A tyrosine in a loop, next to the hydrophobic residues of a helix, was the landmark of this site on a dinitrogenase iron-molybdenum cofactor biosynthesis domain-containing protein from Eubacteriales. The binder was a nanobody, numbered here sequentially along its chain, as is the target. All structures were computed, and each outcome reflects how a model judged the interface, with nothing measured.

Target sequence: MKFRIAMASSNGAEVDLHFGHANEFQIYEIDGEAHHFVESRYTRPCCQHQSHSASRFDKVIELLSDCEAIFVSQIGGGAADYLISKGIRVFEAPYRIDEVLQITLEQGLLDTRERP

Starting nanobody: EVQLQASGGGFVQPGGSLRLSCAASGYSPSYPLMGWFRQAPGKEREFVSAIDLLQVGKTYYADSVKGRFTISRDNSKNTVYLQMNSLRAEDTATYYCAPARSEDDLYNLGLIPYWGQGTQVTVSS

In silico complex, binder last:
């Protein structure tokens, strides 16, 4: 089964962006244990001078609406809870993208068995 | 080298509470789960609870402790906590923390790569 994930990365090599500062996401498509890079997506960071944090989270959710999971270097509990409440799996994984993919796919951490 | 130190055990009356801590240094993302296990005298070591250190909000509980125990973490200190409430005599055991690769390994303890020293929990009236 194919699905997509988003890696918050400024350099395409590491998951290096905090969710609140994330302006760039690298999209991967997962097909069993195989994966490939799809595209980069860009947005304004959600937590600049903003009084409507939930609405800015919604803009990131819309940008990544085809993705099952998001990987960031760090995320605040309120933001993580909100994303999870919208059905998005959230990972704090401040490592190389190739390492993160290897670990999570080999160990079945992205298993979608819970999906209908 | 990875070091695991479980602490916070003690003597408590039935219905009481304890909070266990597991301090880890040298944590490896290759073992994304941190689990609590326990062993009562004369019994096999068994799974209690685990938390995924990569996937936010992903936790696991053995049926015997659901609703009474809560696992959590402190990101700034690399510490995992087990809050044990409504303790019963059956909870008396040595409690260990250990890393795991996946949920399946929580029930296959031969796959756990190493164990720290445990902390004793005694529930007695």
């Amino acid at each position: 089964m194919k699905f997509r994930i988003a890696m918050a990365s400024s350099n395409g090599a590491e998951v290096d962006l905090h969710f609140g500062h994330a302006n760039e996401f690298q999209i991967y498509e997962i097909d069993g244990e195989a994966h490939h890079f799809v595209e980069s997506r860009y947005t304004r960071p959600c937590c600049q001078h903003q009084s409507h944090s939930a609405s800015r989270f919604d803009k990131v959710i819309e940008l990544l609406s085809d993705c099952e999971a998001i990987f960031v270097s760090q995320i605040g509990g309120g933001a993580a809870d909100y994303l999870i409440s919208k059905g998005i799996r959230v990972f704090e994984a401040p490592y190389r993208i190739d390492e993160v993919l290897q670990i999570t796919l080999e160990q079945g951490l992205l298993d979608t068995r819970e999906r209908p | 080298e990875v070091q695991l130190q479980a602490s916070g055990g003690g003597f408590v009356q039935p219905g009481g509470s304890l909070r266990l801590s597991c301090a880890a240094s040298g944590y490896s993302p290759s073992y994304p789960l941190m689990g609590w296990f326990r062993q009562a005298p004369g019994k096999e070591r068994e799974f209690v609870s685990a938390i995924d250190l990569l996937q936010v909000g992903k936790t696991y509980y053995a049926d015997s402790v659901k609703g009474r125990f809560t696992i959590s973490r402190d990101n700034s200190k690399n510490t995992v906590y087990l809050q044990m409430n409504s303790l019963r005599a059956e909870d008396t055991a040595t409690y260990y923390c250990a890393p795991a690769r996946s949920e399946d390994d929580l029930y296959n303890l031969g796959l756990i790569p190493y164990w720290g020293q445990g902390t004793q929990v005694t529930v007695s009236s």

At the start, the nanobody's CDR1 lay against the target's Y95, I103 and L109. Its CDR2 followed the target strand from R89 to E92, with L54 and V56 making backbone hydrogen bonds to E92 and V90. Each mutant was built on, and compared with, the best design up to that point, called the working design.

The first mutant was P29I+E103R. In CDR1, P29 had touched the target's Y95 and I103, while E103 in CDR3 had no lasting contact. Predicted binding improved, and both replacements were kept. I29 additionally reached the target's E99 and V100, and R103 formed a salt bridge with its E114, although the binder's S30 lost a hydrogen bond to Q107. Fuller hydrophobic contact, the new charge pair or both could have been responsible.

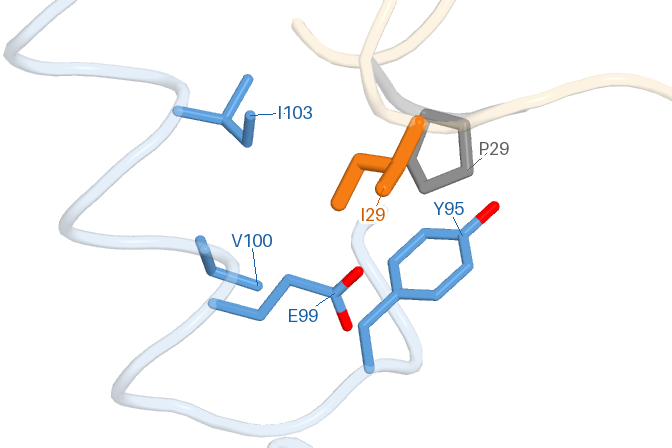
P29I is shown with the old side chain in gray, the new one in orange and the target's Y95, E99, V100 and I103 in blue. These views use one predicted model apiece and draw its polar contacts as dashes; only those that persist from model to model count as bonds in the text.

Q55E changed a CDR2 glutamine that hydrogen-bonded to the target's R89 and rested on F91. This improved predicted binding, so E55 joined the working design. Glutamate preserved the F91 contact and made a salt bridge with R89. The two side chains are nearly the same shape, which pointed to the negative charge as the source of the gain.

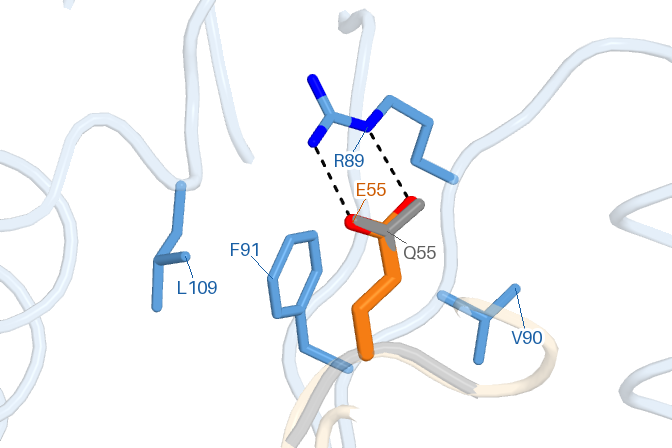
Q55E is shown beside the target's R89, V90, F91 and L109.

Next door, L54I replaced a leucine that touched the target's A93 and bonded to the backbone of E92. Predicted binding was essentially unchanged, and leucine stayed. Isoleucine held the backbone bond but leaned on F91 instead, and the binder's framework R73 lost a salt bridge with E92. Rearranging a side chain of the same size apparently offered no net benefit.

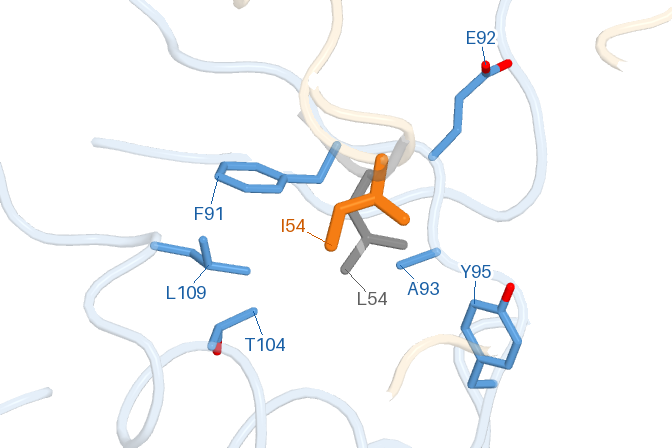
L54I is shown among the target's F91, E92, A93, Y95, T104 and L109.

I29E+K58D put acids in place of I29, which sat against the target's Y95, E99, V100 and I103, and CDR2's K58, which only grazed E114. Predicted binding was sharply reduced and the pair was dropped. The model could not place this nanobody reliably, so its contacts were unknown. Each acid would have faced a target glutamate, and E29 a hydrophobic patch too, making either a plausible cause.

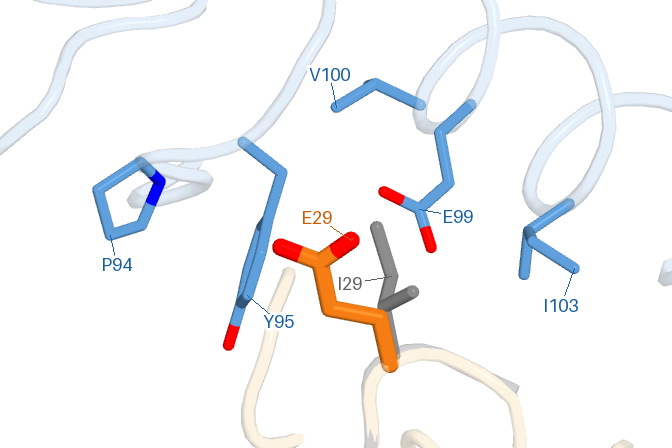
I29E, laid onto the working design's pose, is shown with the target's P94, Y95, E99, V100 and I103.

I29V+L54G shortened the same isoleucine and removed the leucine side chain that touched the target's A93. The reduction in predicted binding was large, and neither replacement was retained. Again no dependable binding position emerged. Lost hydrophobic contact may have mattered, as may the flexibility of glycine where CDR2 paired with the target's backbone.

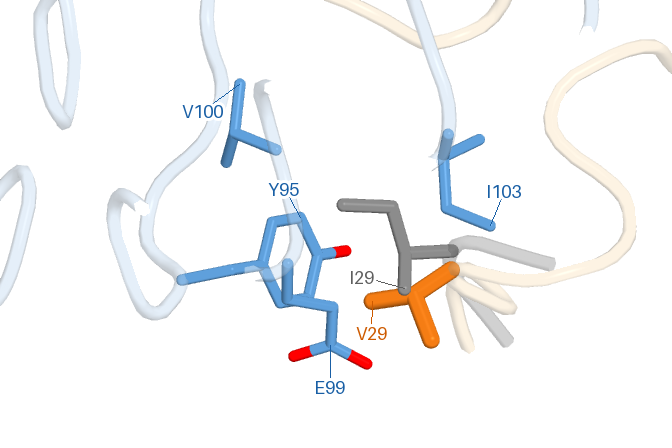
V29 of I29V, laid onto the working design's pose, is shown with the target's Y95, E99, V100 and I103.

L54W+K58R again changed the leucine beside the target's A93 and the lysine at the edge of E114. Predicted binding was improved, and this became the working design. W54 kept the backbone bond to E92 and spread across the target's A93, Y95, V100, I103 and L109. R58 sat near the like-charged R89, while the binder's I29 lost touch with V100 and its R73 with E92. The broad hydrophobic contact of tryptophan seemed the likelier benefit, though the pair did not separate the two effects.

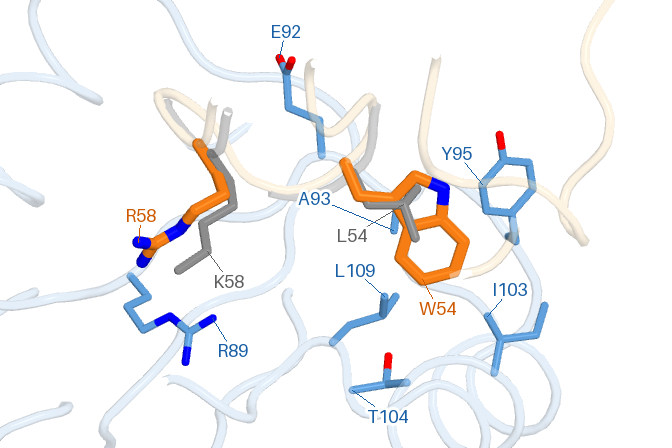
L54W+K58R is shown with the target's R89, E92, A93, Y95, I103, T104 and L109.

W54I+G57N exchanged that tryptophan, along with a CDR2 glycine that had no regular partner on the target. Predicted binding was reduced, so W54 and G57 remained. N57 hydrogen-bonded to the target's D81 and touched I84, but I54 met only F91 while keeping its backbone bond, and the binder's K77 lost a salt bridge with E92. Vacating the hydrophobic patch probably outweighed anything asparagine added.

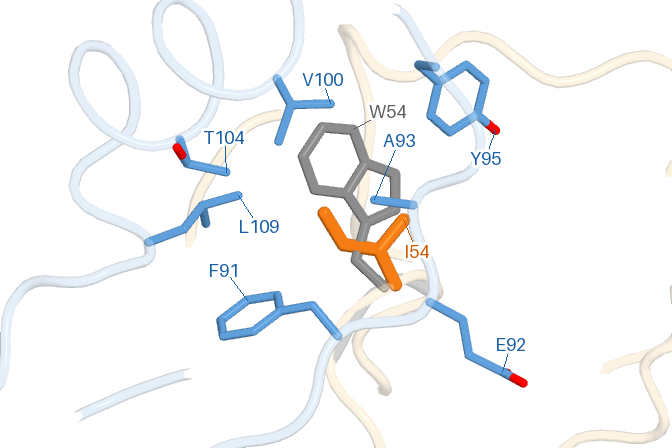
W54I is shown against the target's F91, E92, A93, Y95, V100, T104 and L109.

S28D altered a CDR1 serine that made no consistent target contact. It left predicted binding about unchanged and was not adopted. Aspartate found no partner either, which likely explained the indifference. Elsewhere, the binder's R73 regained its salt bridge with E92 and its S102 slipped off the target's Q107.

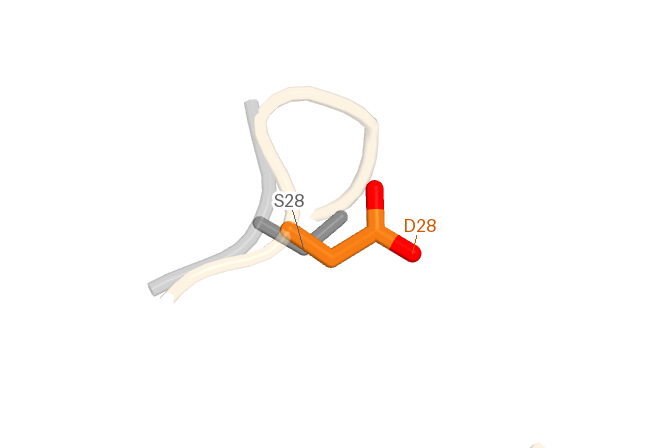
S28D is shown alone, with no target residue near enough to draw.

I29P+E55S changed I29, now against the target's Y95, E99 and I103, and E55, which paired with R89 and lay on F91. Predicted binding was greatly reduced, and the working design stood. The model gave no trustworthy arrangement of the complex. Serine could not supply the salt bridge, and proline had covered less of the helix in the starting design, so both may have contributed.

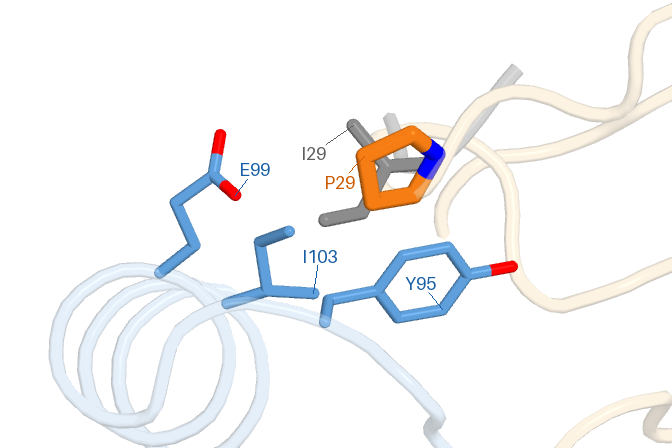
I29P is shown near the target's Y95, E99 and I103.

I29P+E55A disturbed the same two sets of contacts, this time with alanine opposite the target's R89. Here too predicted binding was much reduced, and the mutant was set aside. Its placement was also uncertain. Neither small side chain at position 55 sufficed alongside P29, but the shared proline prevented assigning the loss to charge alone.

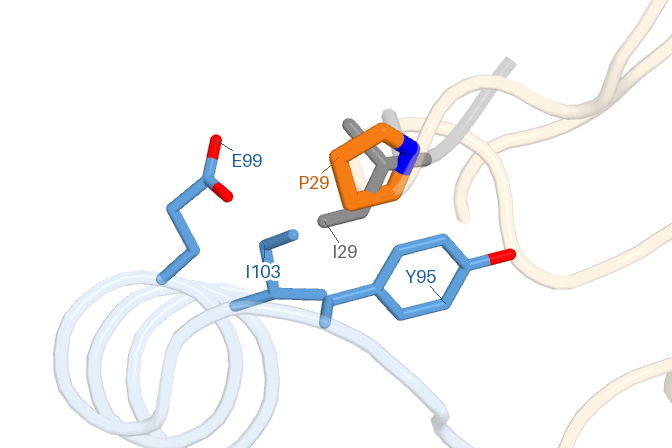
The I29P replacement is shown with the target's Y95, E99 and I103.

In CDR3, Y107Q replaced a tyrosine that leaned on the target's R115. Predicted binding was practically unchanged, and tyrosine was retained. Glutamine made no steady contact, and the binder's R103 also came away from R115. These contacts near the end of the target chain seemed to contribute little.

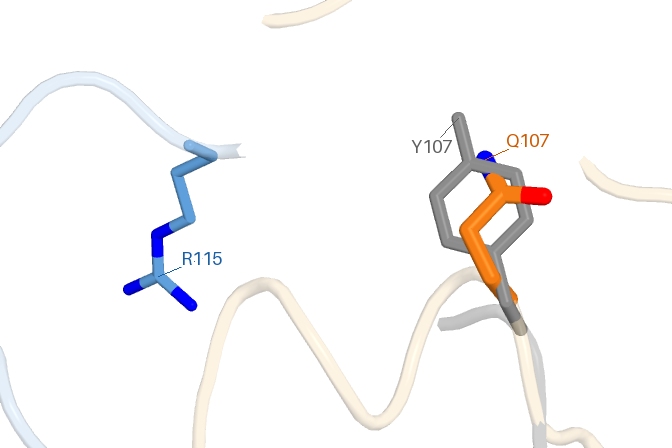
The binder's Y107Q is shown next to the target's R115.

E55R reversed the charge of the residue that bridged to the target's R89 and touched F91. This single replacement reduced predicted binding severely and was discarded. R55 still lay against both residues, but now set one positive charge beside another. The binder's R58 moved away from R89, and its S102 left Q107. Together with Q55E, the result suggested that charge at position 55 mattered more than contact alone.

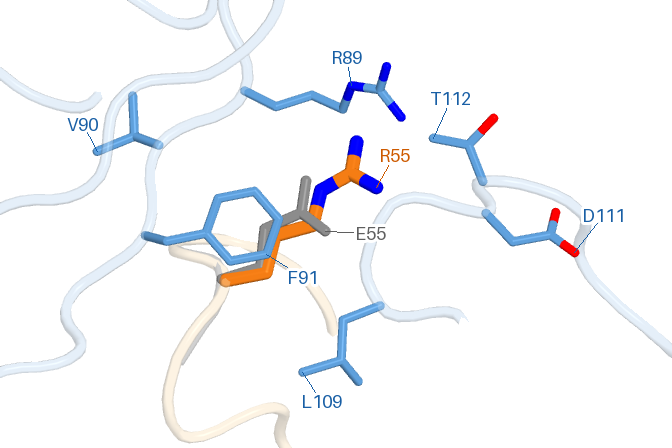
E55R is shown with the target's R89, V90, F91, L109, D111 and T112.

V56T added polarity to a CDR2 valine that touched the target's I84, V90 and E92 and bonded to the V90 backbone. With predicted binding roughly unchanged, valine stayed. Threonine preserved the backbone bond and rested on A80 and I84, while the binder's R103 gained a hydrogen bond to the backbone of E114. A similar branched shape was probably enough here.

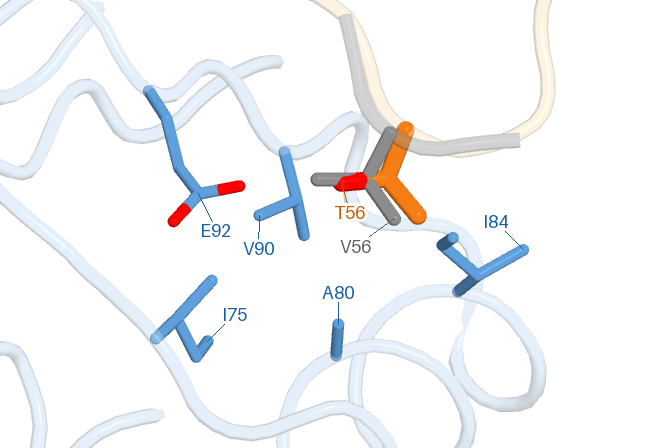
V56T is shown among the target's I75, A80, I84, V90 and E92.

S102N lengthened a CDR3 serine that lay against the target's Q107. Predicted binding improved, and N102 was carried forward. Asparagine maintained the contact and added a hydrogen bond to Q107, presumably because its amide could reach a partner that the shorter serine could not.

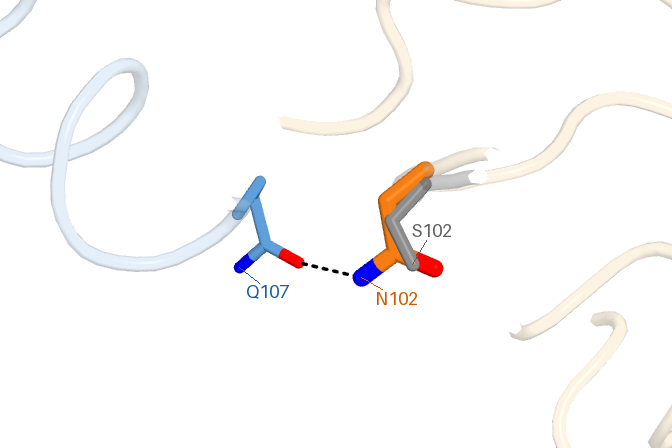
S102N is shown beside the target's Q107.

I29L+R58Y changed the isoleucine on the target's Y95, E99 and I103, and the arginine that by now bridged to E114 while remaining near R89. Predicted binding was strongly reduced, so neither was kept. L29 no longer reached I103. Y58 gave up the salt bridge for contacts with the target's R113, R115 and P116, including a hydrogen bond to R115. The binder's N102 also lost its close fit with Q107, and its R103 with R115. The new contacts apparently did not offset these losses, though which replacement cost more was unresolved.

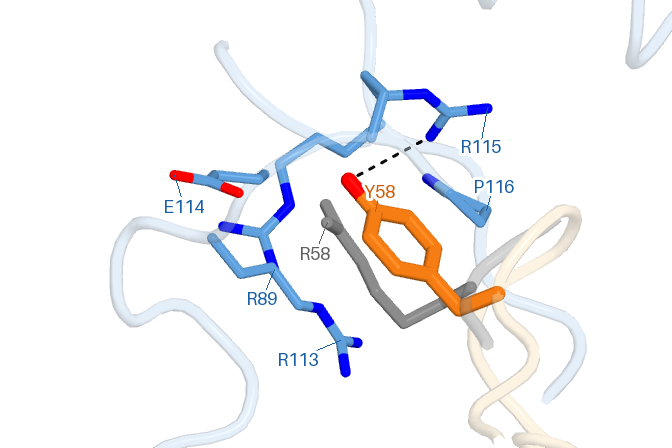
R58Y is shown with the target's R89, R113, E114, R115 and P116.

E55S+V56I replaced the glutamate engaging the target's R89 and F91, and the valine nestled among A80, I84, V90 and E92. A large reduction in predicted binding followed, leaving the working design as it was. S55 touched F91 but lost R89, whereas I56 kept the backbone bond and its other contacts except A80. The missing salt bridge best fitted the other results at position 55, although the bulkier isoleucine could also have interfered.

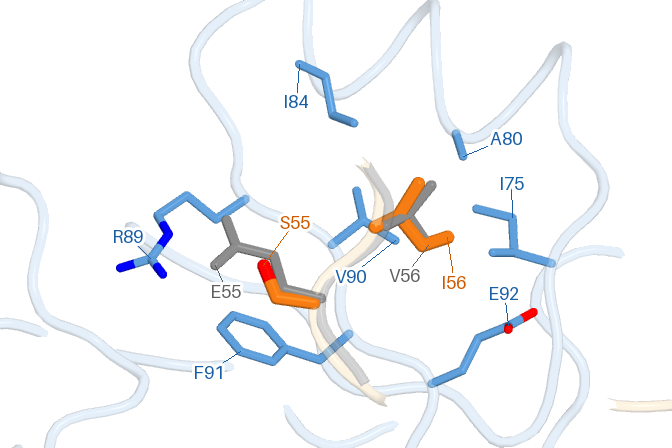
E55S+V56I is shown with the target's I75, A80, I84, R89, V90, F91 and E92.

W54F put a smaller aromatic ring where tryptophan spanned the target's A93, Y95, V100, I103 and L109. Predicted binding was reduced, and tryptophan stayed. F54 kept the E92 backbone bond, A93 and Y95 and picked up T104, but missed V100, I103 and L109. The binder's V56 also lost A80. This lone replacement supported a role for W54 itself, most likely through the reach of its double ring.

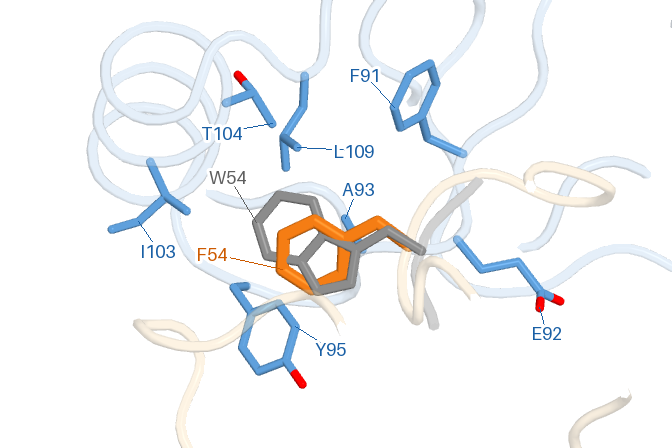
W54F is shown against the target's F91, E92, A93, Y95, I103, T104 and L109.

R101K+R103E changed two CDR3 arginines, the first touching the target's Q107 and the second lying against R115 despite their like charge. The pair reduced predicted binding and was not taken up. K101 still touched Q107, while E103 had no stable contact. Glutamate might have been expected to suit R115, but it formed no salt bridge, and the contacts did not fully explain the result.

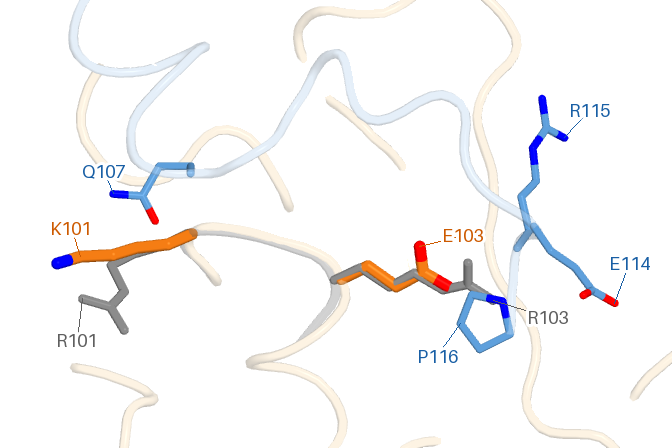
R101K+R103E is shown near the target's Q107, E114, R115 and P116.

The best design overall was therefore the one completed by S102N, carrying P29I+L54W+Q55E+K58R+S102N+E103R. Its predicted binding was greatly improved over the start, and its interface was modelled with confidence.

Final nanobody: EVQLQASGGGFVQPGGSLRLSCAASGYSISYPLMGWFRQAPGKEREFVSAIDLWEVGRTYYADSVKGRFTISRDNSKNTVYLQMNSLRAEDTATYYCAPARNRDDLYNLGLIPYWGQGTQVTVSS

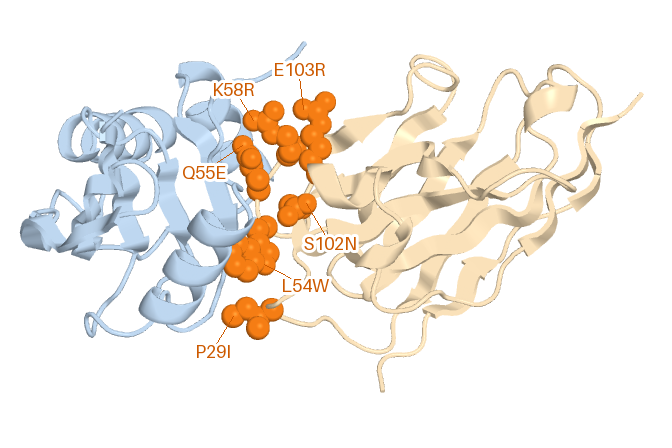
The whole final complex is shown with the target in pale blue, the binder in pale orange and the side chains that differ from the start as orange spheres.

The predictions favored a CDR2 paired with the target's strand through backbone bonds at V90 and E92. Along it, the clearest preferences were tryptophan at binder position 54, covering the hydrophobic patch from A93 and Y95 to L109, and glutamate at 55, facing R89. A small branched residue, valine or threonine, suited 56, and asparagine at 102 supplied a hydrogen bond to the target's Q107. Isoleucine at binder position 29 and arginines at 58 and 103 belonged to the favored design, but were only ever changed in pairs. Binder positions 28 and 107 tolerated the replacements tried. The predictions argued against shrinking W54, against removing and especially reversing the negative charge opposite R89, and, less certainly, against giving up I29 or placing acids at binder positions 29, 58 and 103.